# Editing a nanobody against a DUF4258 domain-containing protein

The target, a DUF4258 domain-containing protein: MIITKHAQKRLKERCGLNKKASERLAKLAYEHGIKHNETTGNLRKWVDSQYFYNETANNIRLYGDKAFIFSDYKLITVLQIPHNLVKYVKRRA

The starting nanobody: QLQLVESGGGLVQAGGSMRLSCAASRNIRNYVVGWHRQAPGKQRELVAKIFGDMTLYADSVKGRFTISRDNTKNTVYLQMNSLKVEDTAVYYCAAFGFYEGKTYWGQGTQVTVSS

A model of the two together, with the target as the first chain:
């Protein structure tokens, strides 16, 4: 799993993760995260806006309270999901 | 495959108006559609894009250009007012599909603004 320098910085800042742990988390988010087509309502609208305003994003996954912004398999950045929307990020594998 | 065909370009005097159309070969409801332009010797730059009620404009065109969508015709428009010589470029329509994760491009239409 490829992680940009910017994404690694974000994961270190927000989660205290080193590079190996960041790569593992990115892989989990990619494999198990909630996809655009699995969202509805205001959460879907928020995800639409992330695609709209982030010109390099082509694959967004929601995992925990974070949105993982991918270009193909490369993690570009990580965003905090607005706290009032986190409760709608739920899927049972 | 999504096909995009631009039309409406041509020659116009500075201060004039022009409307570009981008016709899509199928429904574009789930696509971010936009206009980019490339002037000679310059890199291609975003002009405007639209998805649902969201629009975004380059600073250089705000207040002069308006992007709009007609979903019944699968067409996106760029209304260009108060045209300047600096707006001279080839204008390209582009569409990004969320589930496909890729961008489709049209062939471009020339806009030439003369003083």
């Amino acid at each position: 799993m490829i992680i940009t320098k910017h994404a690694q910085k974000r994961l270190k800042e927000r989660c205290g993760l080193n590079k190996k742990a960041s790569e593992r988390l990115a892989k989990l988010a990619y494999e198990h995260g909630i996809k655009h087509n699995e969202t509805t309502g205001n959460l879907r609208k928020w995800v639409d806006s992330q695609y709209f305003y982030n010109e390099t994003a082509n694959n967004i996954r929601l995992y925990g309270d974070k949105a993982f912004i991918f270009s193909d398999y490369k993690l570009i950045t990580v965003l905090q999901i607005p706290h009032n929307l986190v409760k709608y990020v739920k899927r049972r594998a | 495959q999504l096909q995009l065909v631009e039309s409406g370009g041509g020659l116009v005097q500075a201060g004039g108006s022009m409307r570009l159309s981008c016709a899509a070969s199928r429904n574009i409801r789930n696509y971010v559609v936009g206009w980019h332009r490339q002037a000679p010797g310059k890199q291609r730059e975003l002009v405007a894009k639209i998805f649902g009620d969201m629009t975004l404009y380059a600073d250089s065109v705000k207040g002069r250009f308006t992007i709009s969508r007609d979903n019944t015709k699968n067409t996106v428009y760029l209304q260009m007012n108060s045209l300047k010589v600096e707006d001279t470029a080839v204008y390209y329509c582009a569409a990004f599909g969320f589930y496909e994760g890729k961008t489709y491009w049209g062939q471009g239409t020339q806009v030439t603004v003369s003083s």

The target site was mostly helical, with aromatic Tyr51, Phe52 and Tyr53 beside polar His36, Asn37, Asp48 and Ser49, and Asn58 on a strand. Numbering runs sequentially along each chain rather than by an antibody scheme.

The binder gathered Val32 from CDR1 and Lys49, Phe51, Met54 and Leu56 from CDR2 around target Phe52, while Phe96 and Phe98 from CDR3 met target Tyr51. All structures and binding outcomes here came from prediction, not measurement. Each candidate was made from the best design so far, called the parent.

## F98M

F98M was worth a look, because it improved predicted binding. Methionine kept the ring's contacts with target His36, Asp48 and Tyr51, so its flexible chain may simply have fitted this partly polar surface better. The edit was carried forward.

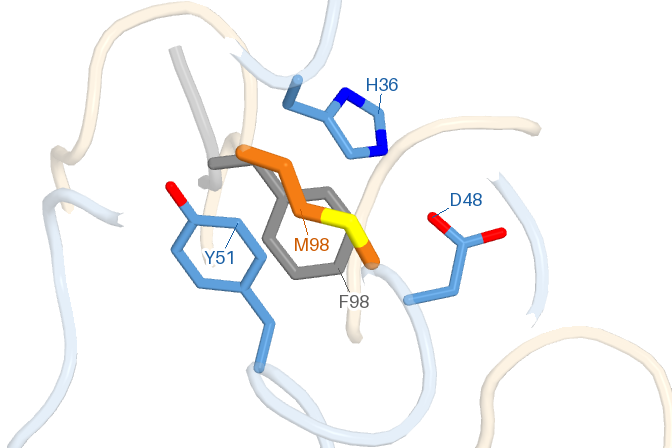
F98M beside target His36, Asp48 and Tyr51, with the old side chain gray, the new one orange and target residues blue. Each close-up shows one of several predicted models, with close polar atoms joined by dashes; only those that persist from model to model count as bonds in the text.

## G101T

For the G101T variant, predicted binding deteriorated. The CDR3 glycine had only grazed target Asn58, whereas threonine rested against it. Added contact did not help, perhaps because the loop needed glycine's backbone freedom.

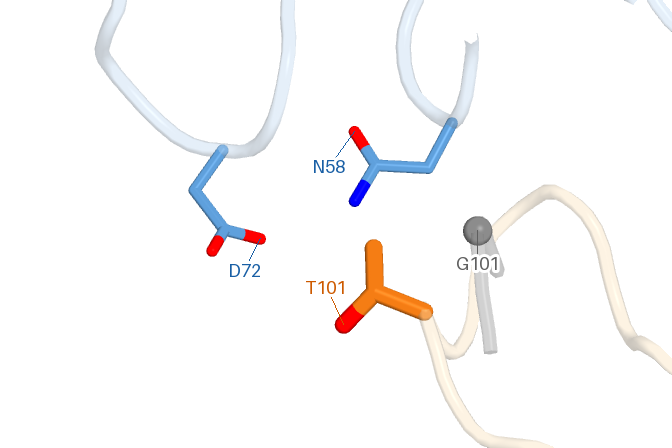
G101T with target Asn58 and Asp72.

## M98I

Applied to the parent, M98I disfavored binding in the model. Isoleucine kept target Tyr51 but lost His36 and Asp48, suggesting that the shorter, branched chain lacked reach. Binder Phe96 also left target Tyr51. A new salt bridge from binder Lys49 to target Glu55 and a hydrogen bond from binder Tyr99 to target His36 did not compensate.

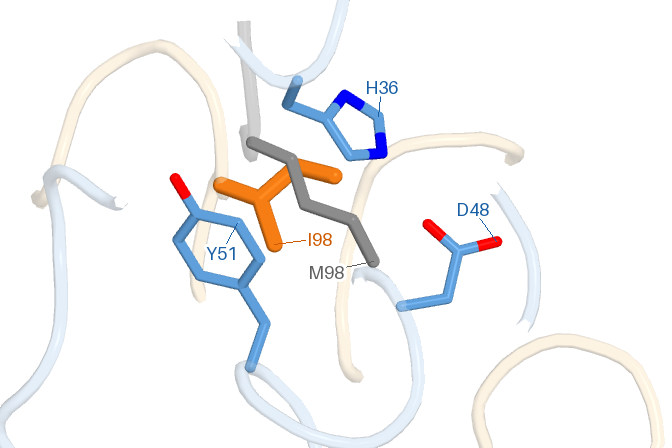
M98I with target His36, Asp48 and Tyr51.

## I50M/G101N

On this prediction, I50M/G101N made binding weaker. Binder residue 50 only brushed target Phe52 either way. The new asparagine lay against target Asn58 and Asn59 and hydrogen-bonded to the Asn58 backbone. Losing glycine may again have been costly, but the two edits were not separated.

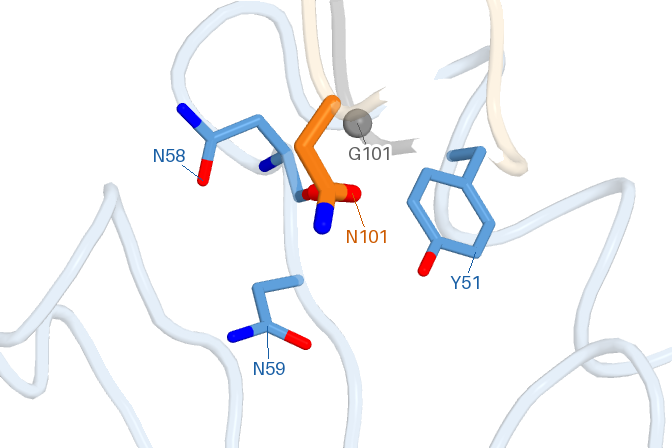
G101N with target Tyr51, Asn58 and Asn59.

## L56D/M98Q

With L56D/M98Q made, the nanobody was expected to bind far worse. It could not be placed reliably, so the new contacts were unknown. Binder Leu56 had covered target Phe52 and Tyr53, poor partners for a carboxylate, though replacing binder Met98 could also have mattered.

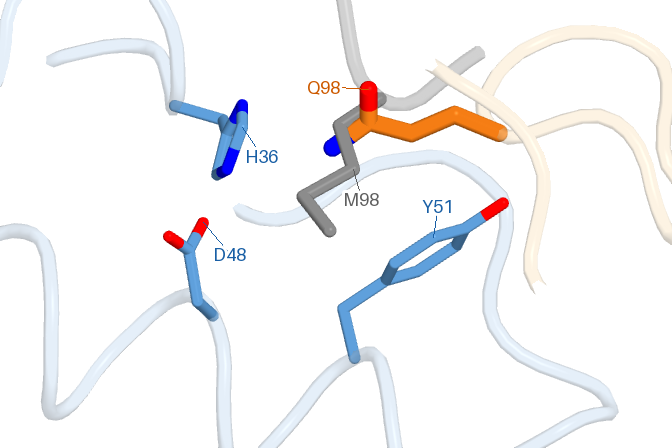
M98Q with target His36, Asp48 and Tyr51.

## F96L

F96L was worth a look, because it impaired predicted binding. The CDR3 phenylalanine had spanned target Tyr51 and Asn58, while leucine merely skimmed Ala57 and Asn58. A smaller hydrophobic group apparently could not replace the flat ring.

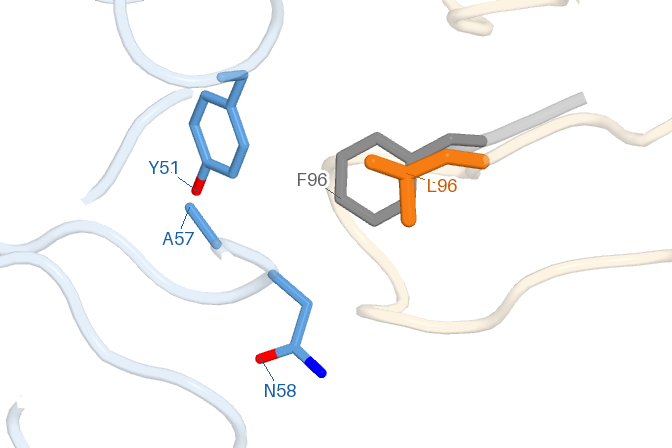
F96L with target Tyr51, Ala57 and Asn58.

## M54I

For the M54I variant, predicted binding deteriorated sharply. Methionine had stretched along target Asp48, Ser49, Phe52 and Tyr53, but isoleucine yielded no dependable complex. Branching near the backbone may have suited this helical surface poorly.

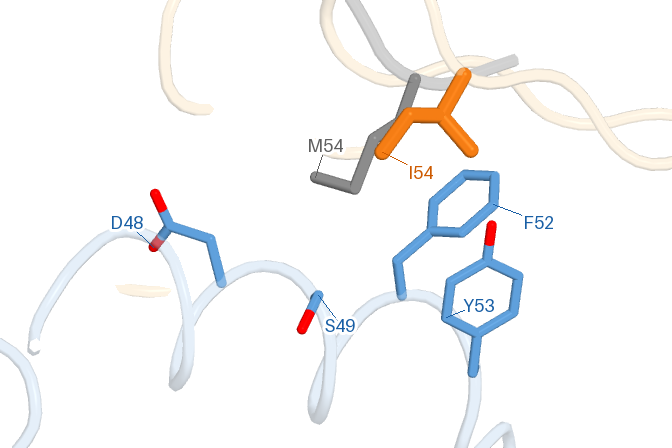
M54I with target Asp48, Ser49, Phe52 and Tyr53.

## F96W/M98Y

Applied to the parent, F96W/M98Y strongly disfavored modelled binding. Binder Tyr98 kept methionine's partners and added a hydrogen bond to target Asp48, but binder Trp96 made no lasting contact. Two larger side chains may have crowded CDR3, although neither could be blamed alone.

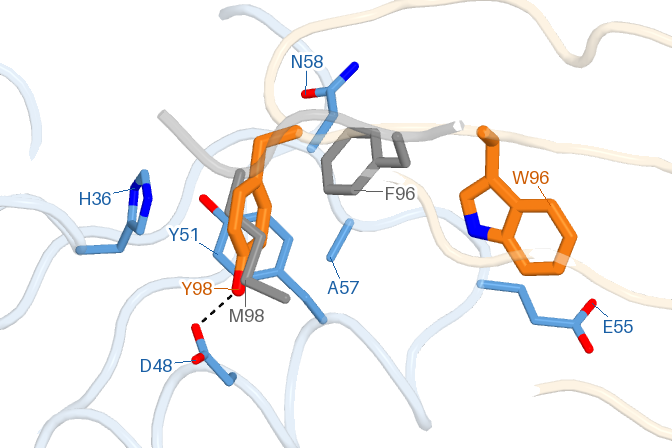
F96W/M98Y with target His36, Asp48, Tyr51, Glu55, Ala57 and Asn58.

## M54R

On this prediction, M54R made binding weaker. Arginine stayed against target Ser49, Phe52 and Tyr53 and hydrogen-bonded to the target's Lys45 backbone. It lost contact with target Asp48 instead of pairing with it, so its charge may have been poorly compensated.

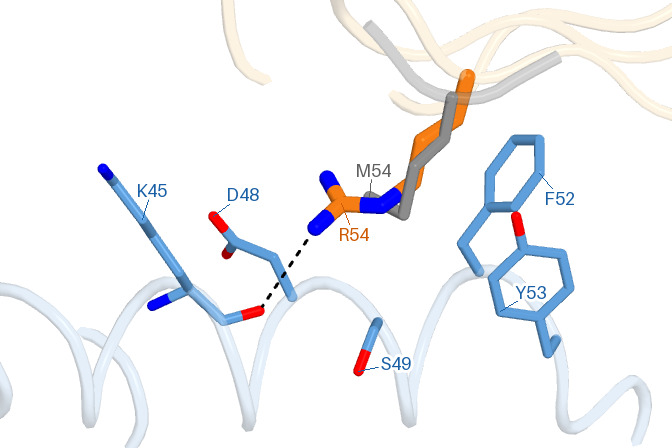
M54R with target Lys45, Asp48, Ser49, Phe52 and Tyr53.

## F96Q

With F96Q made, the nanobody was expected to bind worse. Glutamine held neither target Tyr51 nor Asn58, plausibly because a flexible amide gains less than a phenyl ring from leaving water.

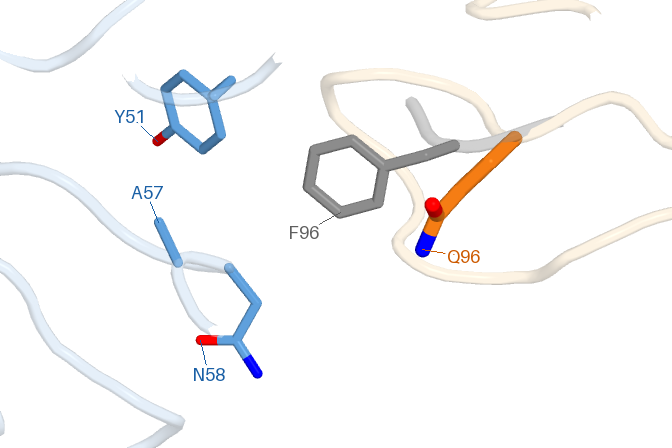
F96Q with target Tyr51, Ala57 and Asn58.

## Y99H

Y99H was worth a look, because it improved predicted binding. Both CDR3 rings rested on target His36 and Asn37, but histidine added a hydrogen bond to His36. Its ring nitrogens, able to donate or accept, were probably better placed than the distant tyrosine hydroxyl. The parent now carried F98M/Y99H.

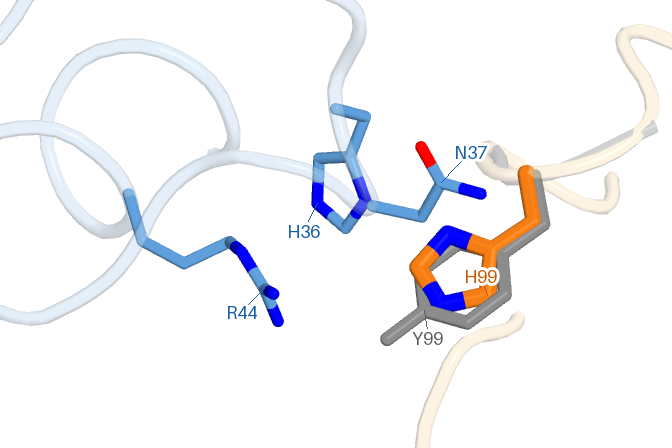
Y99H with target His36, Asn37 and Arg44.

## F96K

For the F96K variant, predicted binding deteriorated greatly. Lysine lay against target Tyr51, hydrogen-bonded to it through its own backbone, and bonded to the backbones of target Glu55 and Ala57. Binder Val32, Phe51 and Gly97 also gained contact with target Tyr51.

However, binder Met54 left target Tyr53, binder Met98 left target Asp48, and binder His99 lost its hydrogen bond. The new polar contacts seemed to come at the expense of the wider fit.

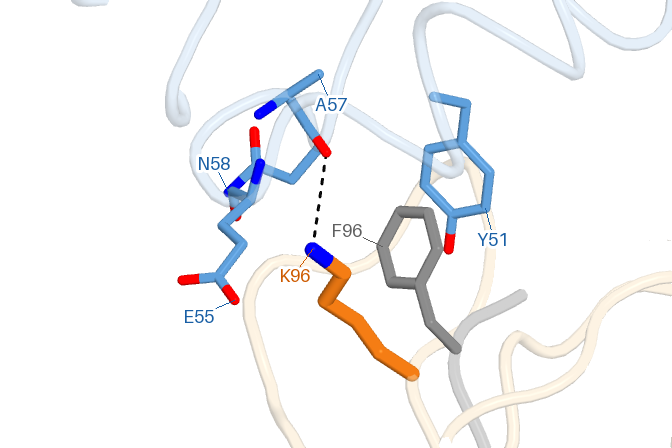
F96K with target Tyr51, Glu55, Ala57 and Asn58.

## Y31D/F51H

Applied to the parent, Y31D/F51H strongly disfavored computed binding. CDR1 residue 31 had no stable hold on the target before or after, and binder His51 met target Asp48 and Phe52 as phenylalanine had. The contacts did not explain the loss.

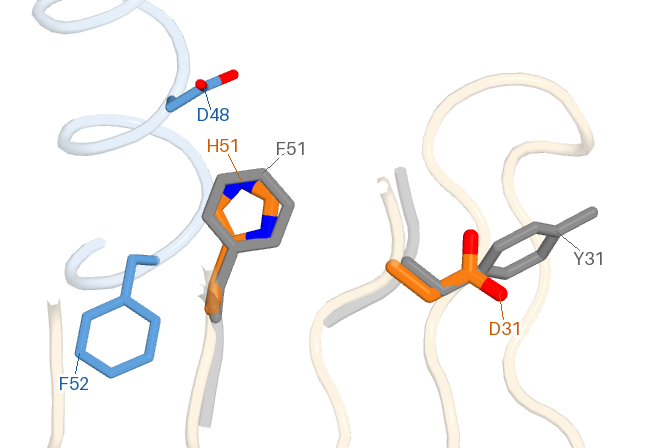
Y31D/F51H with target Asp48 and Phe52.

## V32I/F51H

On this prediction, V32I/F51H made binding stronger. Isoleucine, one carbon larger than valine, reached target Tyr51 as well as Phe52. Binder His51 kept the old ring's contacts and this time hydrogen-bonded to target Asp48, while binder Asn30 settled against target His36.

Both edits joined the parent, with neither earning sole credit. The contrast with the previous candidate cast suspicion on Y31D, although the histidine may have needed V32I.

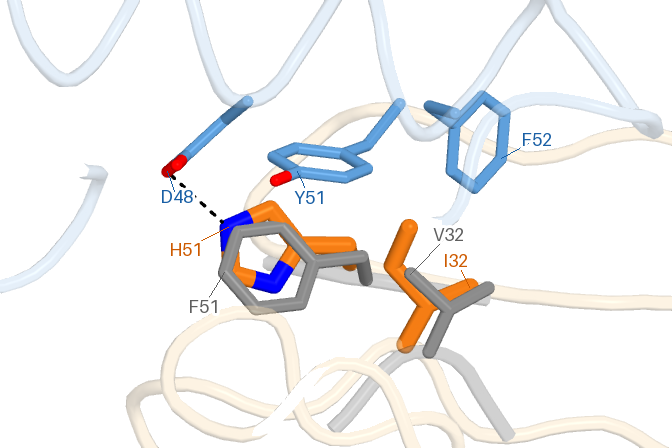
V32I/F51H with target Asp48, Tyr51 and Phe52.

## M98Y

With M98Y made, the nanobody was expected to bind far worse. Tyrosine hydrogen-bonded to target His36 and Asp48 and stayed against target Tyr51, but binder His51 lost its bond to Asp48 and binder Asn30 left His36. The bulky phenol may have competed with its neighbours for the same partners.

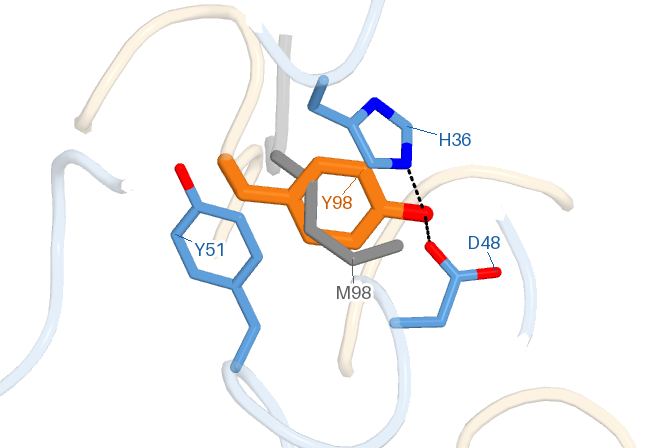
M98Y with target His36, Asp48 and Tyr51.

## N30H

N30H was worth a look, because it left predicted binding about the same. The CDR1 asparagine had leaned on target His36, whereas histidine only grazed His36 and Arg44, suggesting that this contact contributed little. The parent kept asparagine.

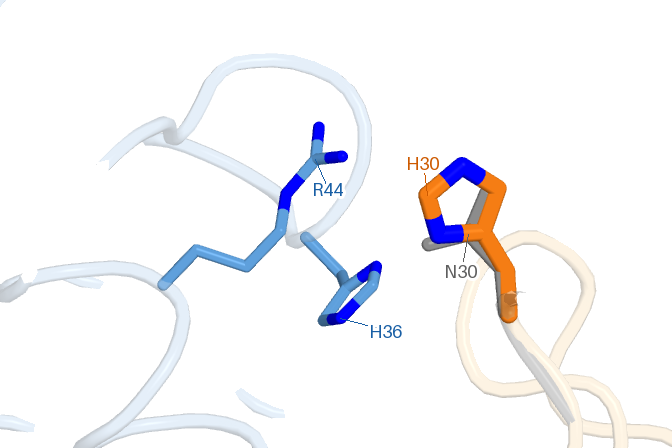
N30H with target His36 and Arg44.

## H51L/F96W

For the H51L/F96W variant, predicted binding fell steeply. Leucine still touched target Asp48 and Phe52 but could not supply histidine's hydrogen bond, and tryptophan retained target Tyr51 and Asn58. Binder Asn30 and His99 both lost target His36, hinting at a broader shift that either edit could have caused.

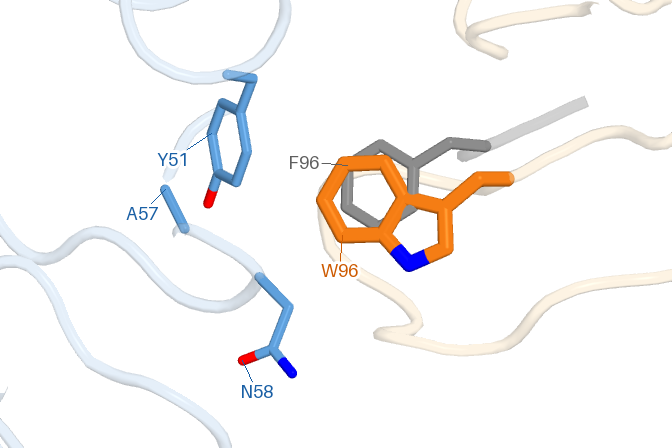
F96W with target Tyr51, Ala57 and Asn58.

## H51I

Applied to the parent, H51I disfavored modelled binding. Isoleucine kept target Phe52 but lost Asp48 altogether, and binder Asn30 left target His36. An aliphatic side chain apparently served the aromatic partner while offering the carboxylate nothing.

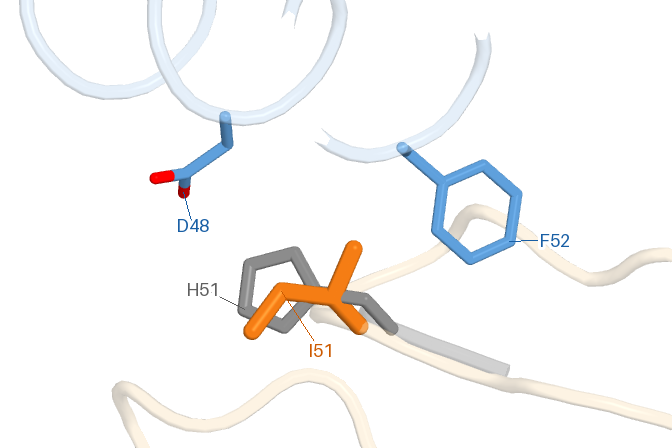
H51I with target Asp48 and Phe52.

## T55I

On this prediction, T55I made binding little different. Either CDR2 side chain scarcely reached target Phe52, so the added hydrophobic surface probably had little to cover. The edit was not kept.

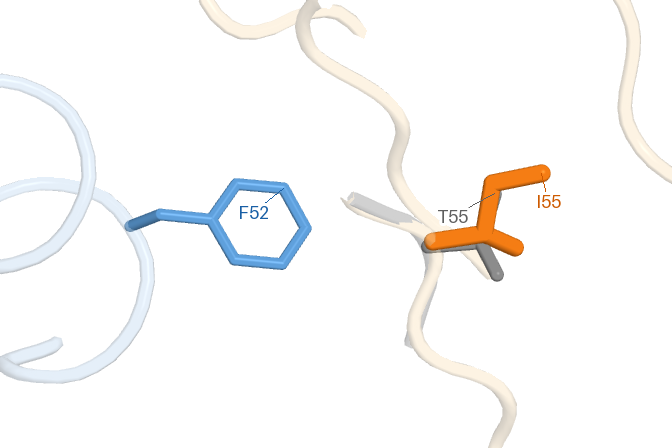
T55I with target Phe52.

## V32I/F51H/F98M/Y99H together

The best design carried V32I/F51H/F98M/Y99H. It was predicted to bind far better than the starting nanobody, with a confidently modelled interface.

Its sequence: QLQLVESGGGLVQAGGSMRLSCAASRNIRNYIVGWHRQAPGKQRELVAKIHGDMTLYADSVKGRFTISRDNTKNTVYLQMNSLKVEDTAVYYCAAFGMHEGKTYWGQGTQVTVSS

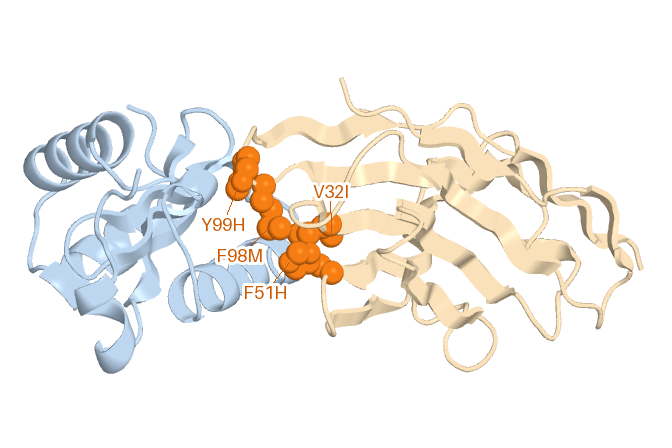
The final complex, with the target pale blue, the binder pale orange and side chains that differ from the start as orange spheres.

## What this target wants from a binder

The predictions favored hydrophobic cover for target Tyr51, Phe52 and Tyr53. On the binder, that meant aliphatic Ile32 and Leu56, unbranched and uncharged Met54, and the phenyl ring of Phe96, with Lys49 hydrogen-bonding to the target's Phe52 backbone. Flexible methionine at binder position 98 spanned target His36, Asp48 and Tyr51. At the polar parts of the site, the favored design used compact rings that both packed and hydrogen-bonded: binder His51 for target Asp48, and binder His99 for target His36.

The predictions disfavored isoleucine or arginine at binder position 54, isoleucine or tyrosine at 98, isoleucine at 51, and every candidate that replaced Phe96 or Gly101. Aspartate at 31 or 56 was suspect, though tried only alongside other edits. Extra hydrogen bonds brought no predicted benefit when existing contacts elsewhere in the interface were lost.